# Binder substitutions against a phage gp6-like head-tail connector protein

The target is a phage gp6-like head-tail connector protein from Bacillota.

Target sequence: MNNEEKKEKLKELVQNNEEISIDKYYSTLEEIGDYESNYKDYMTTAPINVDIELSRLSNSDYELCTALLTMLLREDYFSNGSFEERYSNGQIMPVIERMIELLY

Starting minibinder sequence: DDEFLRQYRDERHLRAAEAILRFVRRVLRRHRGGSEEERFRLVLKEFEEILDEMAEKFGEDREFLYRVFFRALQ

Computed backbone of the complex, before any changes:
């Protein structure tokens, strides 16, 4: 999938803010080929401190963004509702927006 | 559901079972258009990708987590 097609898919996530769907995020990442199952290899904290890792976003490359987003998706399996909470706290969309920016 | 979770009385076991049930339901929902065999294969693949994280998070061994996983698929 080329960068223009990836941008279109990621923009769909930004445009559909009405009800958050973690399944939509999973499906989108898998469709564009950017679900980073090895996200732990990109992390700098042990045990992983999600807030510290997210602070790296502003200087991130695309690969780190995919790892950060995957980290957030995986967190919800262990802490039910965390993805929705982080979305409402403004922690999810900046990752998506950075990914779109890096695909220009 | 509540019936599945009632078989787990230990709080640590219950937390792991809740997480695994939620995981299985979400993965199966994402692949509801596939054949039963393909859906099973995909949910098992994804479970094995997160298995070590679950073992660490819940303090449970892999054999216990697999048993819960296969029961949740029933």
């Amino acid at each position: 999938m080329n960068n223009e097609e990836k941008k279109e898919k990621l923009k769909e996530l930004v445009q559909n803010n009405e009800e958050i769907s973690i399944d939509k995020y999973y499906s989108t990442l898998e469709e564009i080929g950017d679900y980073e199952s090895n996200y732990k290899d990109y992390m700098t904290t042990a045990p992983i401190n999600v807030d510290i890792e997210l602070s790296r976003l502003s200087n991130s490359d695309y690969e780190l963004c995919t790892a950060l987003l995957t980290m957030l998706l995986r967190e919800d399996y262990f802490s039910n509702g965390s993805f929705e909470e982080r979305y409402s706290n403004g922690q999810i969309m900046p990752v998506i927006e950075r990914m779109i920016e890096l695909l220009y | 559901d509540d019936e599945f979770l009632r078989q787990y009385r230990d709080e640590r076991h219950l937390r792991a079972a809740e997480a695994i049930l939620r995981f299985v339901r979400r993965v199966l929902r994402r692949h509801r258009g596939g054949s039963e065999e393909e859906r099973f294969r995909l949910v098992l693949k994804e479970f094995e990708e997160i298995l070590d994280e679950m073992a660490e998070k819940f303090g449970e061994d892999r054999e216990f987590l697999y048993r819960v996983f296969f029961r949740a698929l029933q």

All structures and binding effects described here are computed predictions, not experimental measurements.

## 1. E49Y+E53Y

Both substitutions sit in binder helix 3. Glu49 only grazes the target, while Glu53 forms a salt bridge with target Arg74, hydrogen bonds to its Tyr39 and packs against its Tyr39, Lys40 and Phe78.

Predicted affinity decreases relative to the parent, the best design so far. The mutant cannot be placed reliably on the target, but trading two acids for bulky rings plausibly suits this positively charged patch poorly.

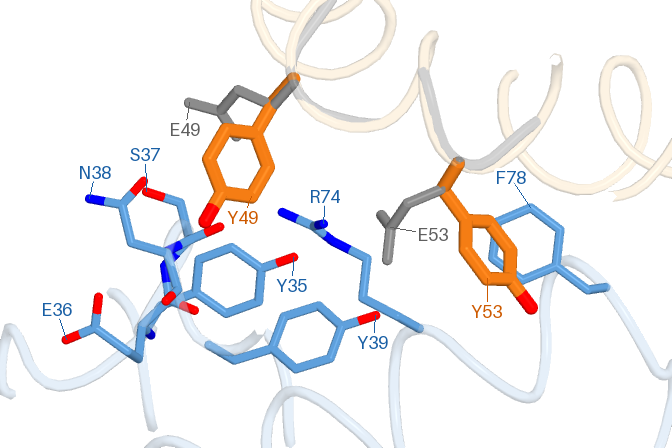
E49Y+E53Y laid onto the parent's pose near target Tyr39, Arg74 and Phe78, with old side chains gray, new ones orange and target residues blue. Here and below, any dashes link polar atoms that lie close in one sampled model; some don't hold up in repeat predictions, and the text doesn't count them.

## 2. R22Q

Arg22, in binder helix 2, hydrogen bonds to the target backbone at Asp76 and Tyr77, and both bonds to and rests against target Asn80.

With R22Q, computed binding comes out weaker than for the parent. The mutant's pose is uncertain, though shorter, neutral glutamine probably cannot reproduce arginine's spread of hydrogen bonds.

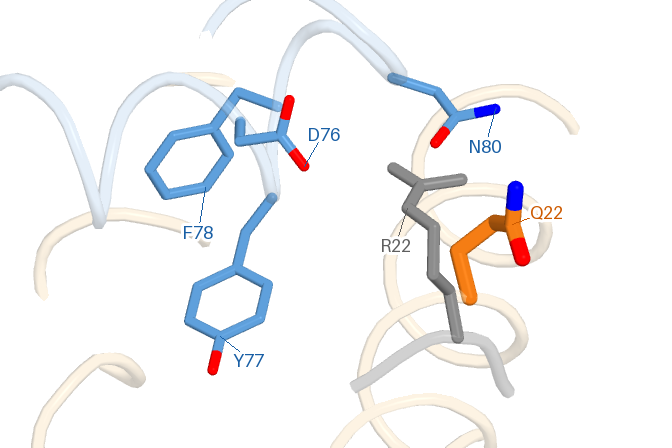
R22Q beside target Asp76, Tyr77 and Asn80.

## 3. R30Y+E49L

Binder Arg30, in helix 2, lies against target Asp23 and Tyr26 and pairs with target Glu30. Binder Glu49 makes only glancing contact.

In this mutant, the modelled bond with the target is weaker than in the parent. No dependable pose emerges. Removing a positive charge beside two target acids may hurt, but the substitutions cannot be judged separately.

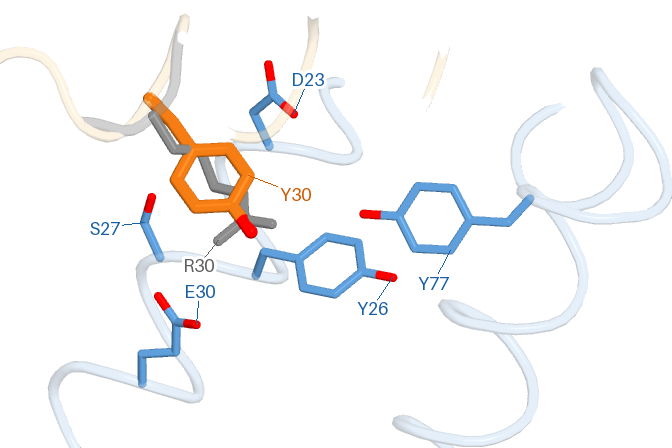
R30Y laid onto the parent's pose near target Asp23, Tyr26 and Glu30.

## 4. A19V+K57R

Binder Ala19, in helix 2, just brushes target Tyr77. Binder Lys57, in helix 3, packs against target Phe78.

Think of A19V+K57R as a predicted upgrade to binding; it becomes the parent. Val19 and Arg57 both meet target Phe78, and binder Arg26 gains contacts with target Tyr77 and Asn80. Fuller coverage of the two aromatic rings may explain the gain, with either substitution contributing.

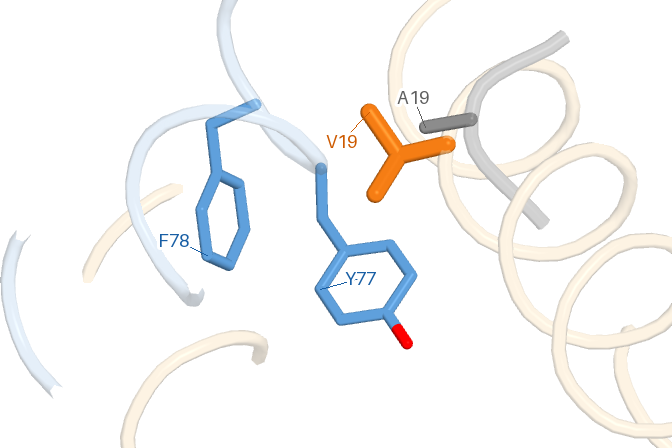
A19V beside target Tyr77 and Phe78.

## 5. F23V+L73V

Binder Phe23, in helix 2, leans on target Tyr77. Binder Leu73, in helix 4, has no lasting contact with the target.

With F23V+L73V applied, binding is predicted to be greatly enhanced, and this mutant becomes the parent. Val23 still touches target Tyr77, now joined by binder Arg22. Binder Glu46 hydrogen bonds to target Tyr35 and no longer sits close to the like charge of target Glu30. A smaller residue at 23 may let the helices settle closer, although Val73 could contribute indirectly.

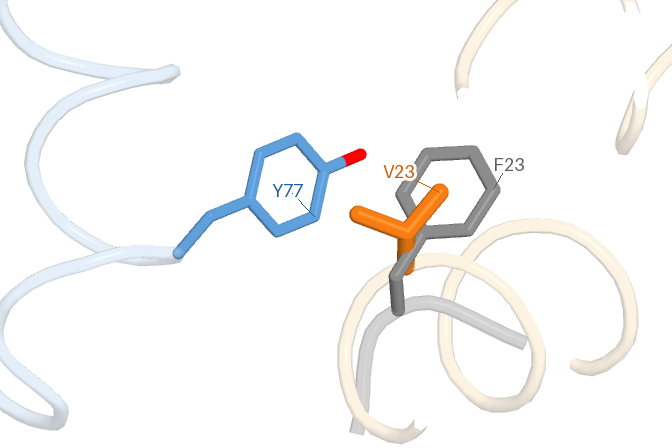
F23V beside target Tyr77.

## 6. R26N

Binder Arg26, in helix 2, makes a salt bridge with target Asp76, packs against target Tyr77 and hydrogen bonds to target Asn80.

The R26N mutant is predicted to bind about equally, so the parent stays. Asn26 nestles against target Tyr26 and Tyr77 and hydrogen bonds to the latter. These contacts apparently make up for the lost salt bridge.

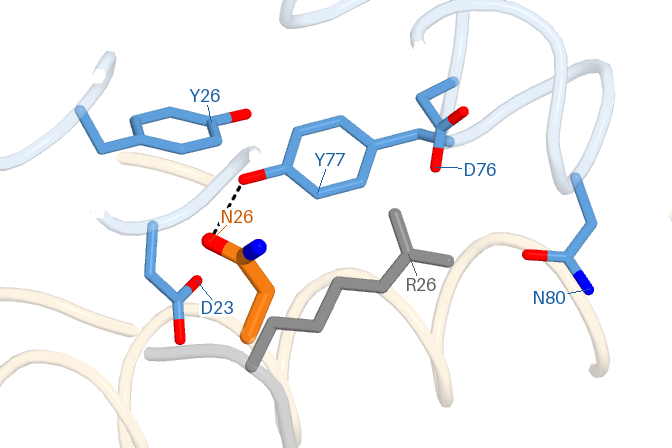
R26N among target Tyr26, Asp76, Tyr77 and Asn80.

## 7. R22T+R29Q

In binder helix 2, Arg22 now bonds to the backbone of target Tyr77 and packs against that residue and target Asn80. Binder Arg29 pairs with target Asp23.

Predicted affinity falls sharply relative to the parent. Thr22 keeps only the packing on target Tyr77, and Gln29 loses steady contact. Binder Arg30 takes over the salt bridge to target Asp23, but that seems too little to replace two long polar anchors.

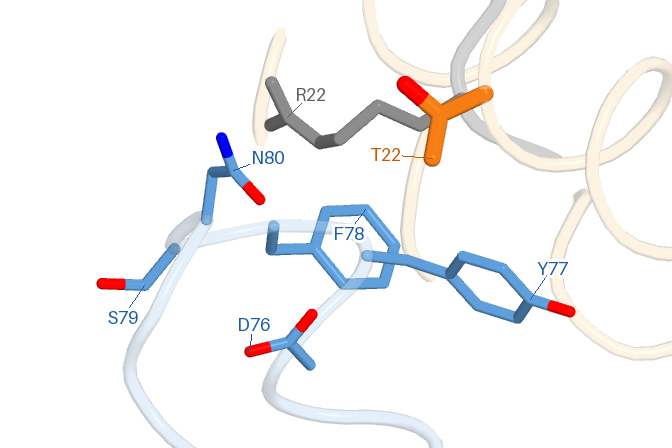
R22T near target Asp76, Tyr77 and Asn80.

## 8. E49D+M54R

In this parent's helix 3, Glu49 hydrogen bonds to target Ser37 and pairs with target Arg74, while Met54 rests on target Phe78.

With E49D+M54R, computed binding comes out about equal, and the parent is kept. Asp49 retains the salt bridge but releases target Ser37. Arg54 packs against target Ile48 and Phe78, its long stem perhaps standing in for methionine. Gains and losses may simply cancel.

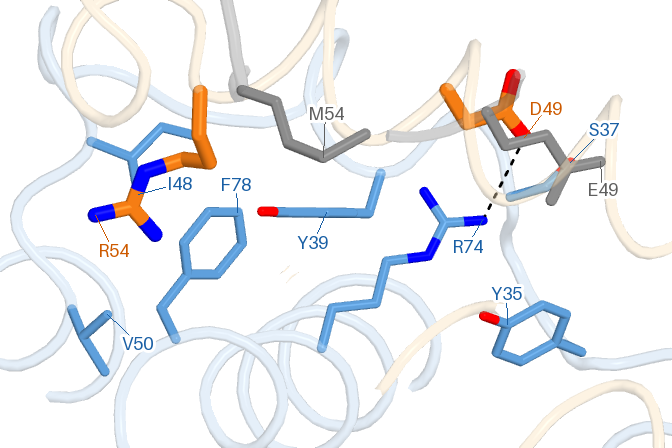
E49D+M54R near target Ser37, Ile48, Arg74 and Phe78.

## 9. R26Q+R29S

Binder Arg26 and Arg29 form salt bridges with target Asp76 and Asp23, respectively, and Arg26 also touches target Tyr77 and Asn80.

In this mutant, the predicted bond is weaker than in the parent. Gln26 only packs against target Tyr77, and Ser29 offers a hydrogen bond to target Asp23. Both salt bridges probably go undercompensated, since glutamine lacks the tyrosine hydrogen bond that asparagine made.

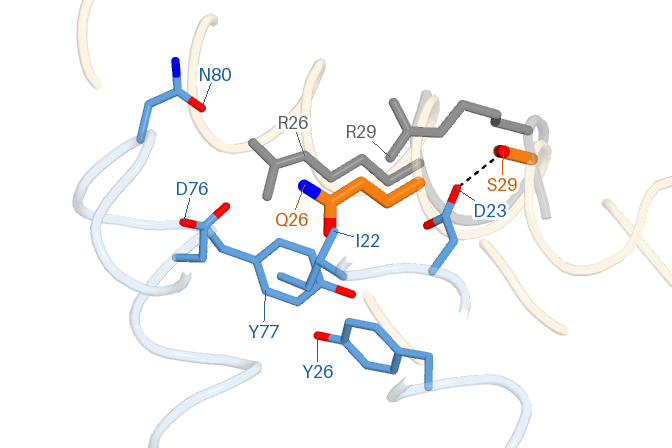
R26Q+R29S near target Asp23, Asp76 and Tyr77.

## 10. E49G

Binder Glu49 reaches from helix 3 to target Ser37 and Arg74. Glycine removes that side chain entirely.

Think of E49G as a predicted upgrade to binding, and as the new parent. The Gly49 backbone hydrogen bonds to target Arg74. Binder Asp52 gains packing on target Lys40, binder Glu53 on target Pro47, and binder Arg26 bonds to the backbone of target Asp76. Although glycine usually destabilizes helices, here it may allow a closer fit that outweighs the lost salt bridge.

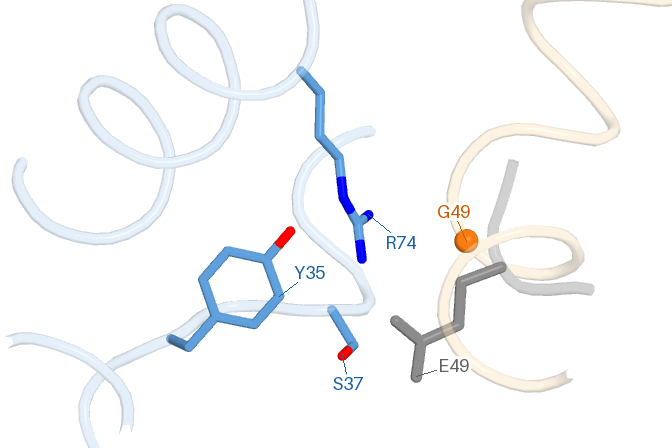
E49G near target Tyr35, Ser37 and Arg74.

## 11. R26T+E46Q

Binder Arg26 engages target Asp76, Tyr77 and Asn80. Binder Glu46, in helix 3, hydrogen bonds to and packs against target Tyr35 and Tyr77, and pairs with target Arg74.

With R26T+E46Q applied, binding is expected to be greatly reduced from the parent's. Thr26 touches target Tyr26 and Tyr77 without hydrogen bonding, and Gln46 merely skims the surface. Losing both polar networks together is the likely cause.

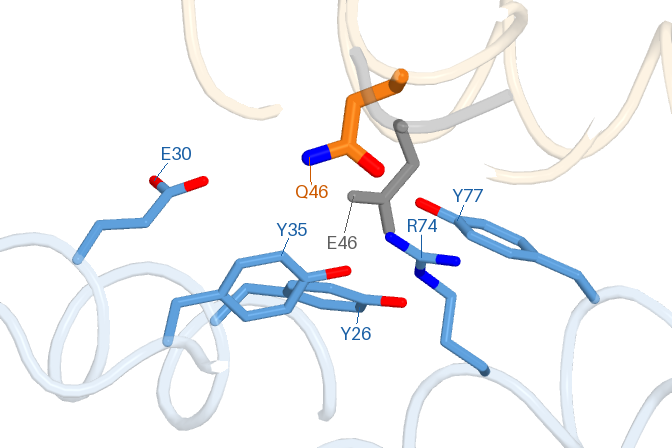
E46Q near target Tyr35, Arg74 and Tyr77.

## 12. V23F+R26L

Binder Val23 and Arg26 both lie against target Tyr77, with Arg26 also bonding to target Asp76 and Asn80.

The V23F+R26L mutant is predicted to bind far worse than the parent. Both new residues touch target Tyr77, and binder Arg22 takes over the bonds to target Asp76 and Asn80. However, binder Glu46 loses target Tyr35, a contact that appeared when Val23 arrived. This hints at crowding by phenylalanine, though leucine's inability to hydrogen bond may also matter.

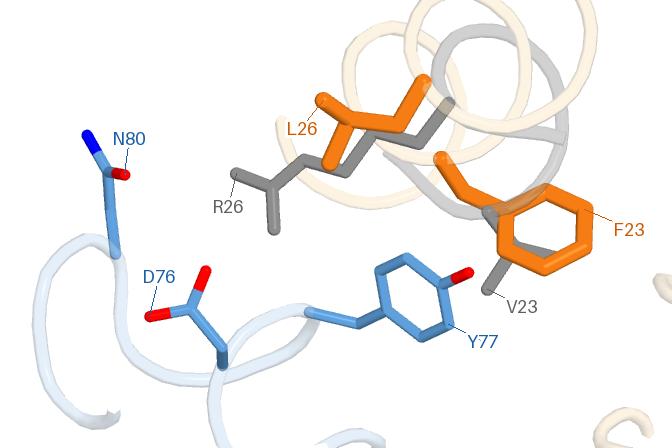
V23F+R26L beside target Asp76, Tyr77 and Asn80.

## 13. E53D

Binder Glu53 now packs among target Lys40, Pro47, Ile48 and Phe78, pairing with Lys40 and hydrogen bonding to the Ile48 backbone.

Predicted affinity decreases relative to the parent. Asp53 keeps the salt bridge and touches target Phe78, but loses the target loop at Pro47 and Ile48. The charge is unchanged, so reach appears to matter.

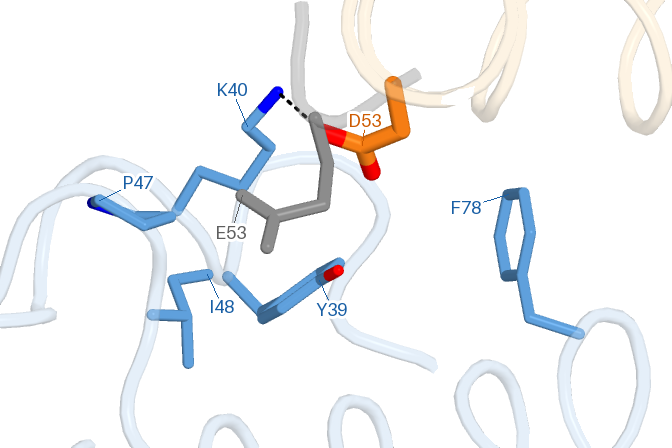
E53D near target Lys40, Pro47, Ile48 and Phe78.

## 14. E46T+E56R

Binder Glu46 links target Tyr35, Arg74 and Tyr77. Further along helix 3, binder Glu56 pairs with target Lys40 and rests on target Ala46 and Pro47.

With E46T+E56R, computed binding comes out weaker than for the parent. Thr46 touches only target Tyr77, and Arg56 only target Ala46. Two salt bridges disappear, and a positive charge near target Lys40 may add repulsion.

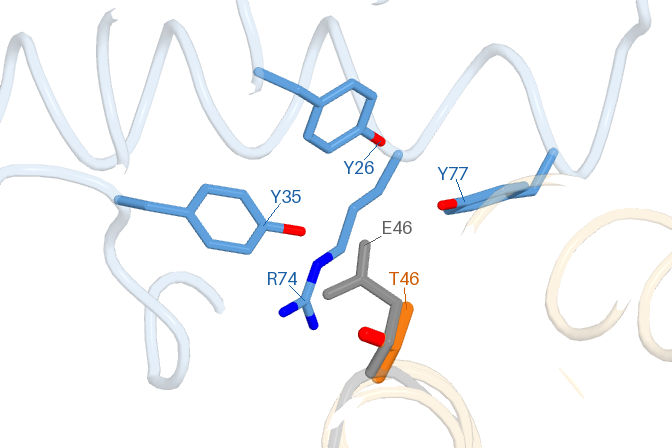
E46T near target Tyr35, Arg74 and Tyr77.

## 15. V23M+E53L

Binder Val23 contacts target Tyr77, while binder Glu53 spans target Lys40, Pro47, Ile48 and Phe78.

In this mutant, the modelled bond is weaker than in the parent. Met23 keeps target Tyr77, but Leu53 retains only target Phe78. Leucine can make neither glutamate's salt bridge nor its hydrogen bond, a plausible cause, though methionine's extra bulk could share the cost.

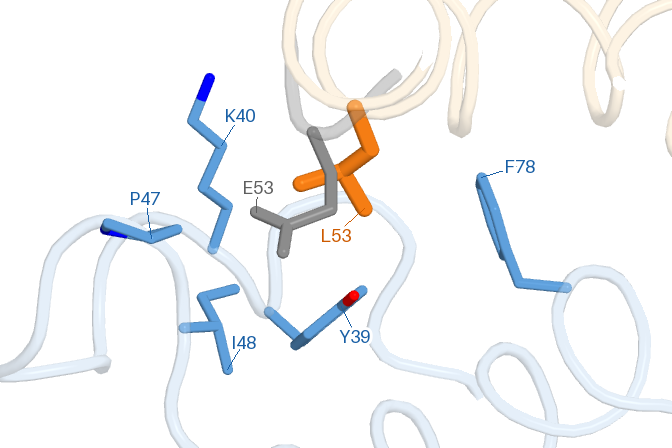
E53L near target Lys40, Pro47, Ile48 and Phe78.

## 16. R26H+G49E

Binder Arg26 holds target Asp76, Tyr77 and Asn80, and the backbone of binder Gly49 bonds to target Arg74.

Think of R26H+G49E as a predicted downgrade from the parent. His26 hydrogen bonds to target Asp23 and Tyr77 and packs against target Tyr26 and Tyr77. Glu49 regains target Ser37 and its salt bridge, but binder Glu53 loses target Pro47. Undoing E49G could account for the decline, leaving histidine's own effect unclear.

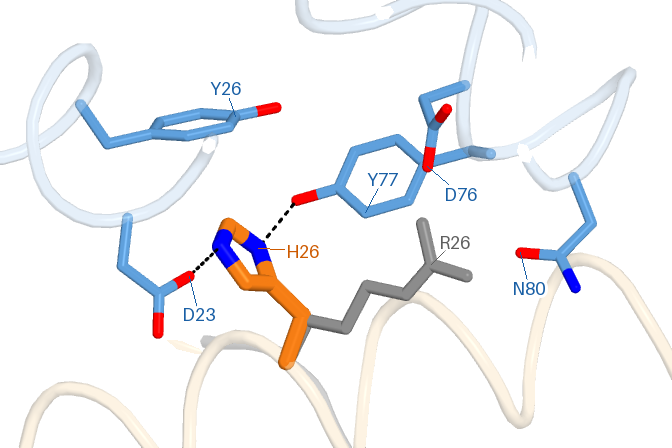
R26H among target Asp23, Tyr26, Asp76 and Tyr77.

## 17. R22K+E53D

Binder Arg22 touches target Tyr77 and Asn80. Binder Glu53 reaches target Lys40, Phe78 and the loop at Pro47 and Ile48.

With R22K+E53D applied, binding is predicted to be reduced from the parent's. Lys22 bonds to the target backbone at Asp76 and Tyr77 but leaves target Asn80, and Asp53 again falls short of the loop. E53D alone is already unfavorable, so lysine need not be responsible.

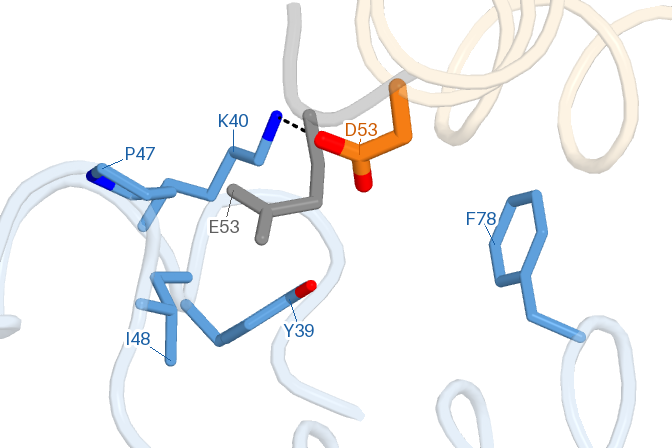
E53D near target Lys40, Pro47, Ile48 and Phe78.

## What this target wants from a binder

The best design is mutant 10, which carries A19V+F23V+E49G+K57R+L73V and is predicted to bind far better than the starting design.

Final sequence: DDEFLRQYRDERHLRAAEVILRVVRRVLRRHRGGSEEERFRLVLKEFEGILDEMAERFGEDREFLYRVFFRAVQ

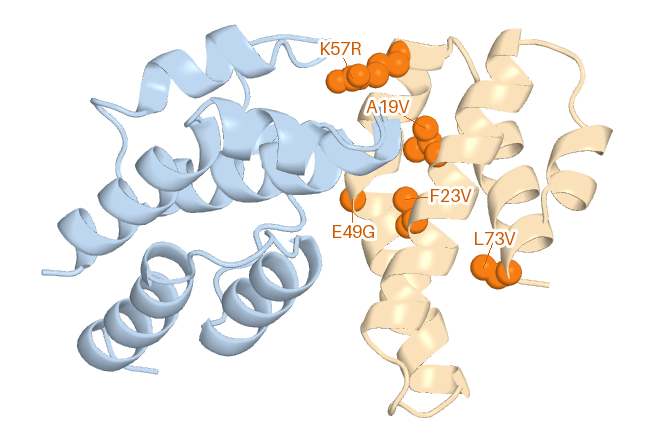
The final complex, with the target pale blue, the binder pale orange and side chains that differ from the start as orange spheres.

The predictions favor a close fit around target Tyr77 and Phe78. Compact valines at binder positions 19 and 23 cover these rings, together with binder Ile50, Met54, Arg57 and Phe58. Glycine is preferred at binder position 49, where a side chain seems to get in the way.

On binder helix 2, they favor arginines at 22, 26, 29 and 30, facing the target's Asp23, Tyr26 and Asp76-to-Asn80 stretch. Position 26 also accepts asparagine in an earlier parent, apparently through a different hydrogen bond. On helix 3, they favor glutamates at 46, 53 and 56, facing target Arg74 and Lys40, with enough length at 53 to reach the backbone of target Ile48.

The changes to avoid are shortening Glu53, swapping Arg22 for glutamine and restoring glutamate at 49. On the weaker evidence of paired substitutions, the predictions also disfavor bulk at binder position 23 and removing charges that pair with the target without supplying new polar contacts.